# Mutations in a minibinder against CsoR

A histidine on a helix of the copper-sensing transcriptional repressor CsoR meets both helices of this 81-residue minibinder. Hydrophobic target residues lie to one side of it, and a more polar surface with several positive charges lies to the other.

Target sequence: MTSYPPGGDARFMSHKKQHASHEDVSKRLKRAKGHLETVIKMIADERPCVDVARQLHAVTKALSAAKSVYIHDHIEHCLDGNHEELDLDEIKEITKYI

Starting binder: VKELIRQIRSRRKTHAGVVDAMAKTIDGPQRSEPSAPNYDPSITKAKAEALTAEDNRLDARKQRLQKELISLLQQLVPAAQ

This is the structural model for those sequences.
């Protein structure tokens, strides 16, 4: 466990928040990828169907959580200006993938 | 419009808390699997099942919050036009 992210300058806060969110999403995806590899091995080993389903279900939830972090960061950007200047087309589009 | 944005941010904060809680428990089932690189033999089958049940409960709450967020976003677009 090492240092905090570089840059704490408030003038660039929006870019730094997006960078930190992307690193969190990437970490979550890497963990889910490793878990999925375990599921593939369990299938090859002919493990009981319920055991495999339990693990695969957990991977699905982990991927959904990673997606949520990614999309919610983008939603905040769509709101970050002024409610009078909302990016309505982008809000409408991103809502499809929640 | 201002109230809808406030509600959206409130739901995002609650949703983020649920997702963070899930992140702390989501790998519990993998840690109970002998073929996994993070295998923890002290996790019994019963404990792994309990962790799965808690993750399922958190996921159900996450899904309900997501539906609420979608509804609020769908209201926001016409209200802001």
């Amino acid at each position: 466990m090492t240092s905090y992210p570089p840059g704490g300058d408030a003038r660039f806060m929006s870019h730094k928040k997006q960078h930190a969110s992307h690193e969190d999403v990437s970490k979550r995806l890497k963990r889910a990828k490793g878990h999925l590899e375990t599921v593939i091995k369990m299938i090859a080993d002919e493990r009981p169907c319920v055991d495999v389903a339990r693990q695969l279900h957990a991977v699905t939830k982990a991927l959904s959580a990673a997606k949520s972090v990614y999309i919610h960061d983008h939603i905040e950007h769509c709101l970050d200006g002024n409610h009078e200047e909302l990016d309505l087309d982008e809000i409408k589009e991103i809502t499809k993938y929640i | 419009v201002k109230e809808l944005i406030r509600q959206i941010r409130s739901r995002r904060k609650t949703h983020a808390g649920v997702v963070d809680a899930m992140a702390k428990t989501i790998d519990g089932p993998q840690r109970s699997e002998p073929s996994a690189p993070n295998y923890d033999p002290s996790i019994t089958k019963a404990k792994a099942e309990a962790l799965t049940a808690e993750d399922n409960r958190l996921d159900a709450r996450k899904q309900r919050l997501q539906k609420e967020l979608i509804s609020l976003l769908q209201q926001l677009v016409p209200a802001a036009q």

Every structure and binding outcome here comes from computation rather than measurement. Each design is made from, and compared with, the best one so far, called the baseline.

## K2E and Q30F

In the binder's first helix, Lys2 touches target His83, while Gln30 touches target His35 and hydrogen-bonds to Thr38. What if they become glutamate and phenylalanine?

Predicted affinity holds level. Glu2 has no lasting contact, Phe30 lies against target Gly34, His35 and Thr38, and binder Glu49 gains a salt bridge to target Arg54. Gains and losses may cancel, and neither mutation is kept.

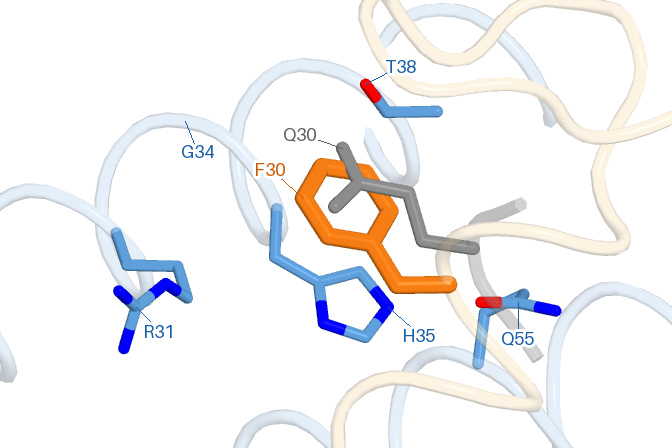
Q30F beside target Gly34, His35 and Thr38, with the old side chain gray, the new one orange and target residues blue. In every panel, a dashed line is a polar contact in that particular model; the text follows the consensus of the predictions, so the two can differ.

## V1N

Val1, at the binder's tip, rests on target His83. How does asparagine do here?

Computed binding goes down, and valine stays. Asn1 finds no stable partner, suggesting that a small nonpolar contact is useful even at the chain's end.

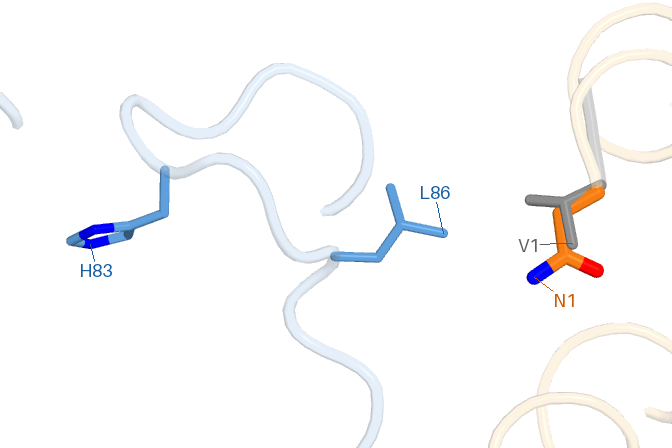
V1N near target His83 and Leu86.

## I70L

Ile70, in the binder's second helix, contacts target Thr95 and Ile98. Does its isomer leucine make a difference?

The two are about equal by the score, so the baseline stands. Leu70 keeps only Thr95, while binder His15 gains target Ser68. Isoleucine's exact shape seems unimportant.

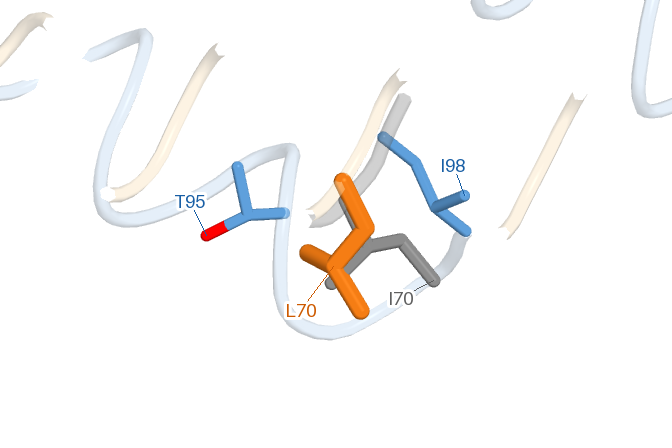
I70L with target Thr95 and Ile98.

## L73K

One turn along, binder Leu73 sits against target Ile75 and Ile91. What does lysine do in its place?

Predicted affinity falls sharply, and leucine stays. The variant cannot be placed reliably on the target, so its contacts are unknown. Burying a charge between two isoleucines is the likely cost.

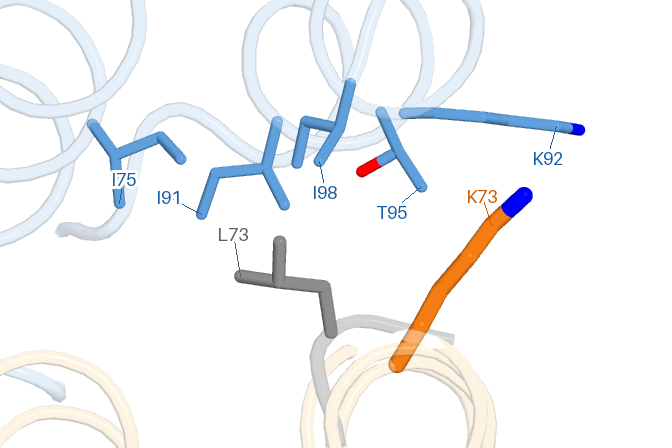
L73K, overlaid on the baseline's pose, among target Ile75, Ile91 and Thr95.

## E33Q and L69P

Binder loop residue Glu33 touches target Met42 and forms a salt bridge with Arg47, while binder Leu69 leans on target His72. How do glutamine and proline fare together?

The design is far inferior by the score and is dropped. Gln33 keeps Met42 and hydrogen-bonds to Arg47, and Pro69 still meets His72. Proline probably strains the second helix, but the lost charge pair could also matter.

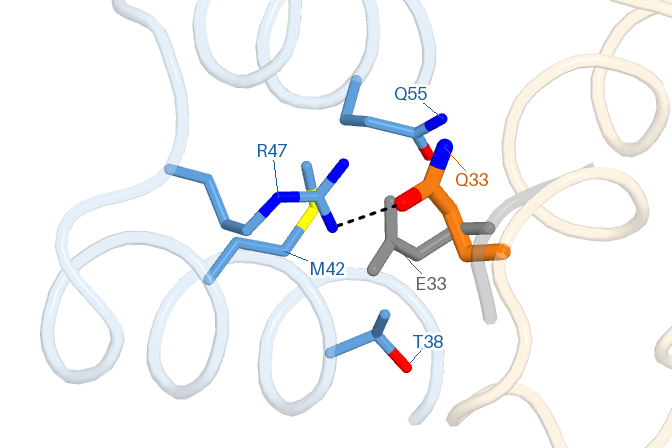
E33Q beside target Met42 and Arg47.

## I5W

Ile5, in the binder's first helix, touches target His83 and Leu86. What follows from a mutation to tryptophan?

Computed binding goes down steeply, so isoleucine remains. Trp5 contacts target Leu79 instead, and binder Arg9 loses its hold on Leu79 and its salt bridge to target Glu76. The bulky ring appears to displace its neighbour.

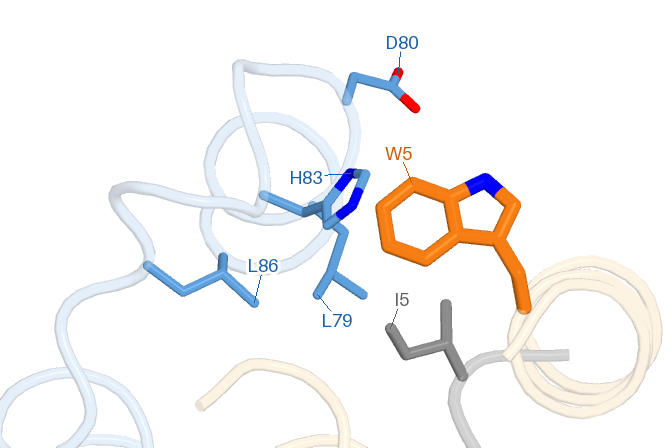
I5W near target Leu79, His83 and Leu86.

## L76F

Late in the second helix, binder Leu76 meets target Leu86. How does phenylalanine compare?

Predicted affinity falls, and the mutation is discarded. Phe76 reaches target Leu79, Leu86, Leu88 and Ile91, so the contacts alone do not explain the loss. The ring may crowd this patch.

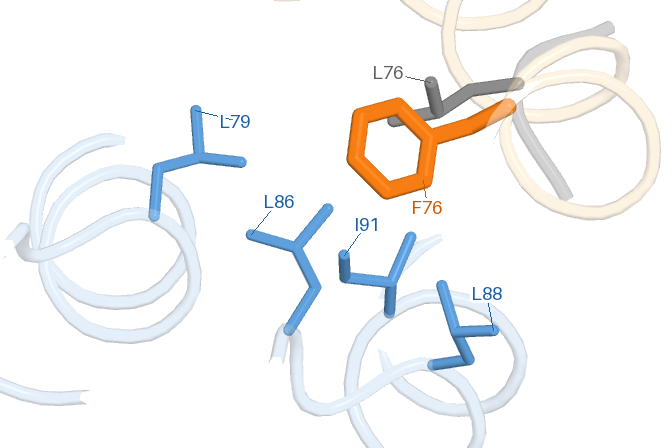
L76F among target Leu79, Leu86, Leu88 and Ile91.

## L73M

What if binder Leu73, against target Ile75 and Ile91, becomes methionine?

Computed binding is essentially unchanged, and the baseline stands. Met73 keeps Ile75 and trades Ile91 for target Thr95 and Ile98. Unlike lysine, this flexible chain is uncharged, which probably lets it fit the hydrophobic surface.

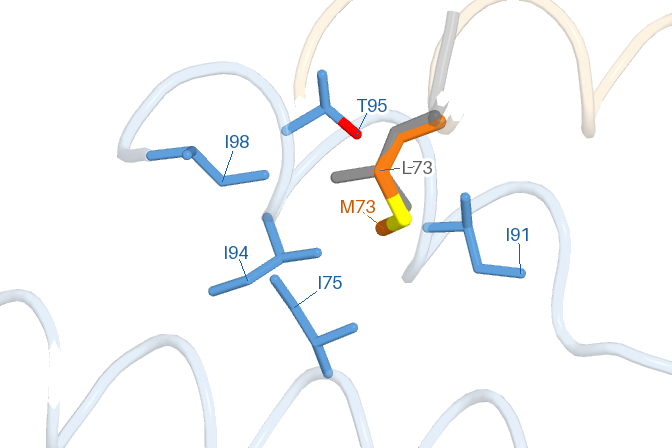
L73M with target Ile75, Ile91, Thr95 and Ile98.

## A36L

Ala36, in the binder's loop, only grazes target Thr38. What does the longer leucine do?

It is inferior by the score, so alanine stays. Leu36 contacts target His35 and Thr38, but binder Gln30 loses its hydrogen bond to Thr38. Leucine may be covering polar groups without offering them a partner.

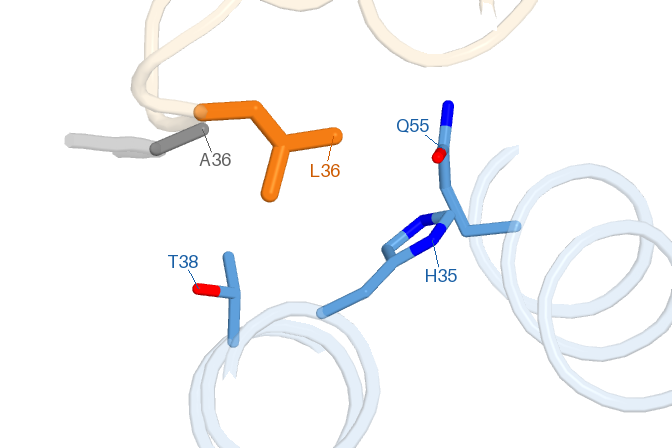
A36L beside target His35 and Thr38.

## N56H and L73F

In the second helix, binder Asn56 hydrogen-bonds to target His57 and Lys61, and binder Leu73 contacts target Ile75 and Ile91. What happens with histidine and phenylalanine, respectively?

Predicted affinity falls a long way, and both are dropped. His56 loses those bonds and hardly reaches Lys61, while Phe73 adds target Thr95 and Ile98. Lost hydrogen bonds, aromatic crowding or both could be responsible.

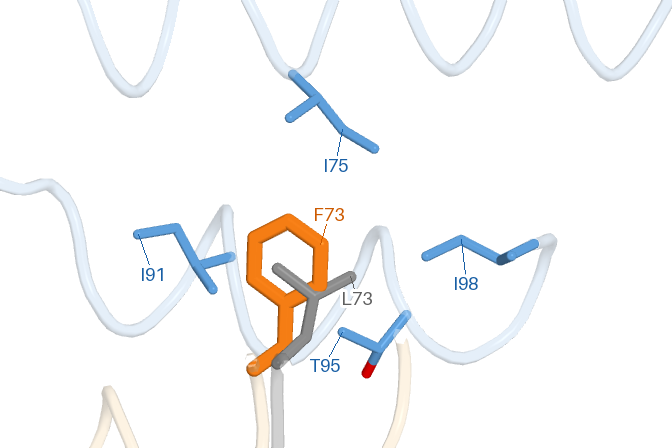
L73F among target Ile75, Ile91, Thr95 and Ile98.

## Q66D and I70K

Binder Gln66 hydrogen-bonds to target Ser68 and touches Ile98, and binder Ile70, a turn away, touches target Thr95 and Ile98. How do aspartate at 66 and lysine at 70 fare?

Computed binding goes up, making this design the baseline. Asp66 still touches Ile98, Lys70 keeps Thr95 and hydrogen-bonds to the Ile98 backbone, and binder Lys62 now bonds to Ser68. Ile98 ends the target chain, so lysine may suit its terminal carboxylate, though neither mutation is tested alone.

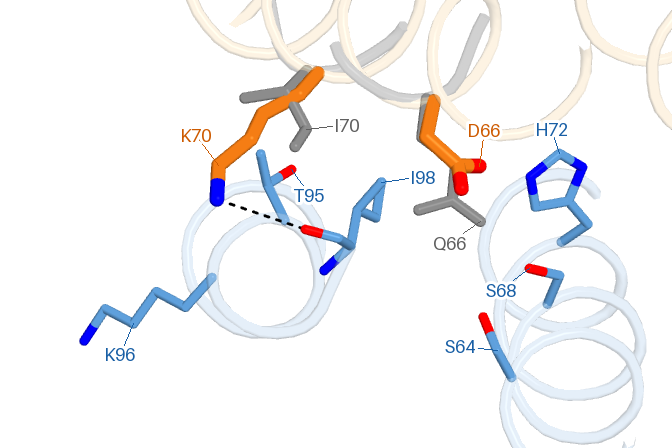
Q66D and I70K near target Ser68, Thr95 and Ile98.

## R9Y

Arg9, in the binder's first helix, pairs with target Glu76 and hydrogen-bonds to the Leu79 backbone. What is the effect of tyrosine?

Predicted affinity stays about level, and arginine remains. Tyr9 gives up both polar links and lies against Leu79, where its ring may compensate for them.

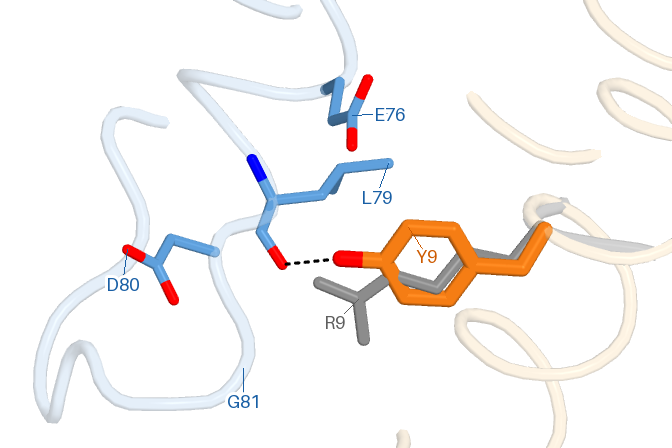
R9Y beside target Glu76 and Leu79.

## A80L

Ala80, near the end of the binder's second helix, touches target Leu88. Does leucine change anything?

The design matches the baseline by the score and is not kept. Leu80 meets the same Leu88, and binder Asp66 gains hydrogen bonds to target Ser68 and His72. Extra bulk at this edge seems to add little.

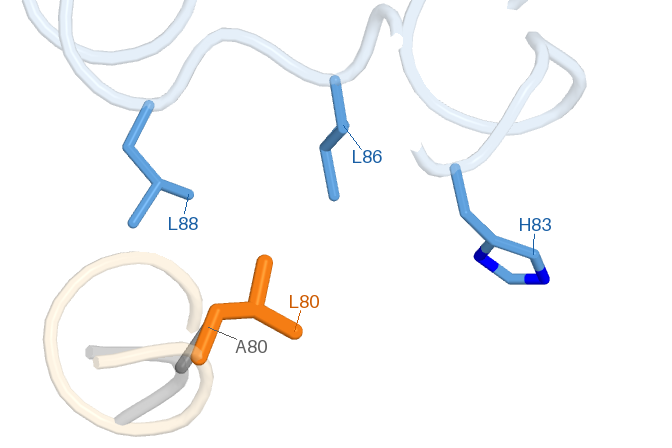
A80L near target Leu86 and Leu88.

## D66I

Binder Asp66 rests against target Ile98. What if it becomes isoleucine?

Computed binding goes down heavily, so aspartate stays. Ile66 still touches Ile98, but binder Lys62 loses its bond to target Ser68, and binder Ile26 loses target Lys61. A polar residue probably suits this spot, and aspartate may help position binder Lys62 and Lys70.

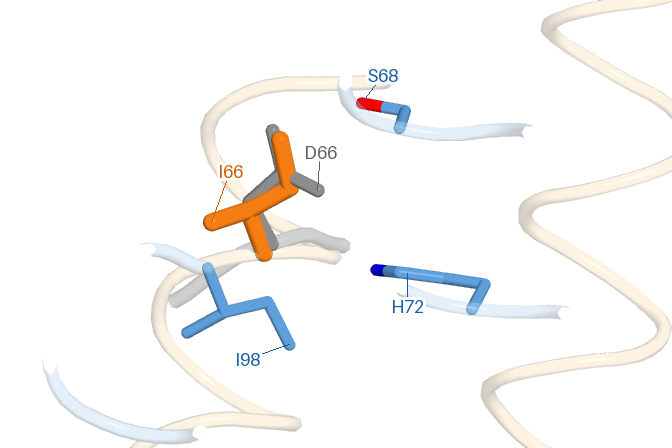
D66I with target Ser68, His72 and Ile98.

## D20N

In the first helix, binder Asp20 forms a salt bridge with target Arg28. How does neutral asparagine compare?

Predicted affinity hardly moves, and the baseline stands. Asn20 hydrogen-bonds to Arg28, which apparently serves about as well as the charge pair.

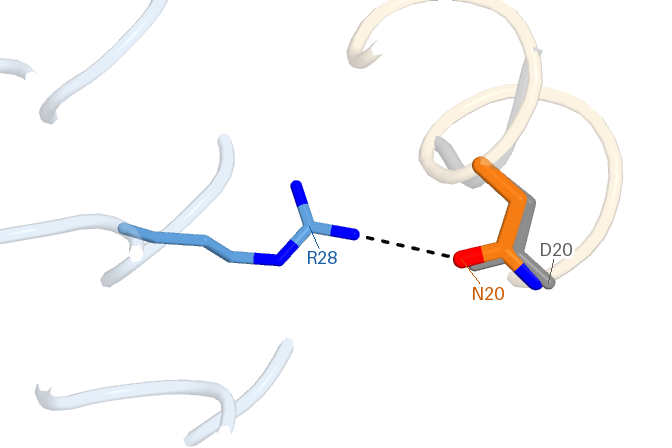
D20N facing target Arg28.

## P29I

Pro29, late in the binder's first helix, touches target Ala58 and hydrogen-bonds through its backbone to target Gln55. What does isoleucine do here?

Predicted affinity rises, and the mutation joins the baseline. Ile29 preserves both contacts and adds target Arg54, although binder Gln30 loses its bond to target Thr38. Added packing along arginine's nonpolar stem, or a backbone freed from proline, could explain the gain.

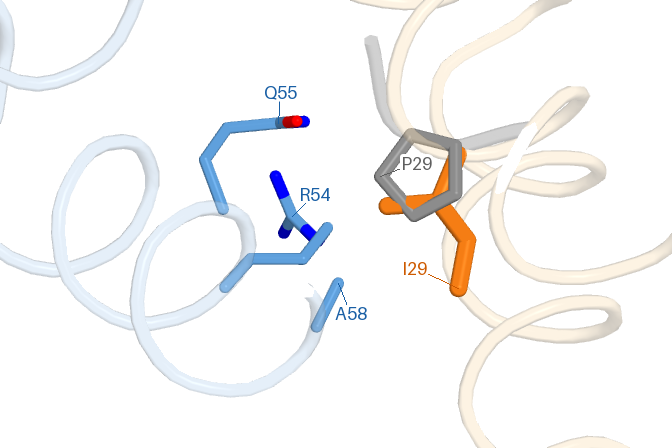
P29I beside target Arg54, Gln55 and Ala58.

## D59M

Asp59, in the binder's second helix, lies against target Lys61. What comes of a mutation to methionine?

Computed binding holds steady, and aspartate remains. Met59 also lies against Lys61, as binder Met22 now does, so a negative charge seems unnecessary at 59.

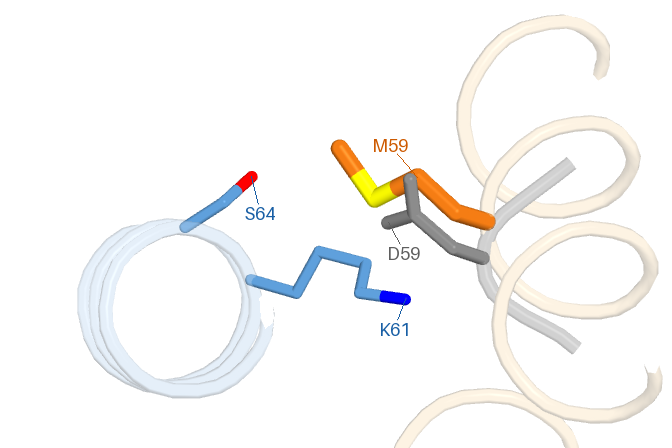
D59M near target Lys61 and Ser64.

## The design with P29I, Q66D and I70K

The best design overall carries these three mutations and is far superior to the start by the score.

Final binder: VKELIRQIRSRRKTHAGVVDAMAKTIDGIQRSEPSAPNYDPSITKAKAEALTAEDNRLDARKQRLDKELKSLLQQLVPAAQ

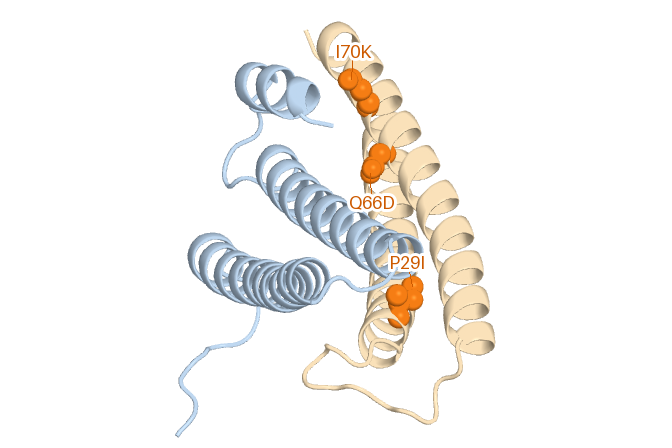
The final complex, with the target pale blue, the binder pale orange and the side chains of P29I, Q66D and I70K as orange spheres.

## What CsoR wants from a binder

The predictions favor medium-sized hydrophobic side chains against target Ile75, Leu79, Leu86 and Ile91: isoleucine at binder position 5, leucine or methionine at 73 and leucine at 76. At the other end of the site, they favor isoleucine at 29, against target Arg54 and Ala58.

Near the target's C-terminus, they favor binder Asp66 together with Lys70. Binder Glu33, Asn56 and Leu69 also look worth keeping, although each is changed only in a pair. Binder positions 9, 20, 59 and 80 tolerate the alternatives tried.

The predictions argue against lysine at 73, large rings at 5 or 76, isoleucine at 66, leucine at 36, asparagine at 1 and probably proline within the second helix. Touching more of the target does not by itself raise predicted affinity.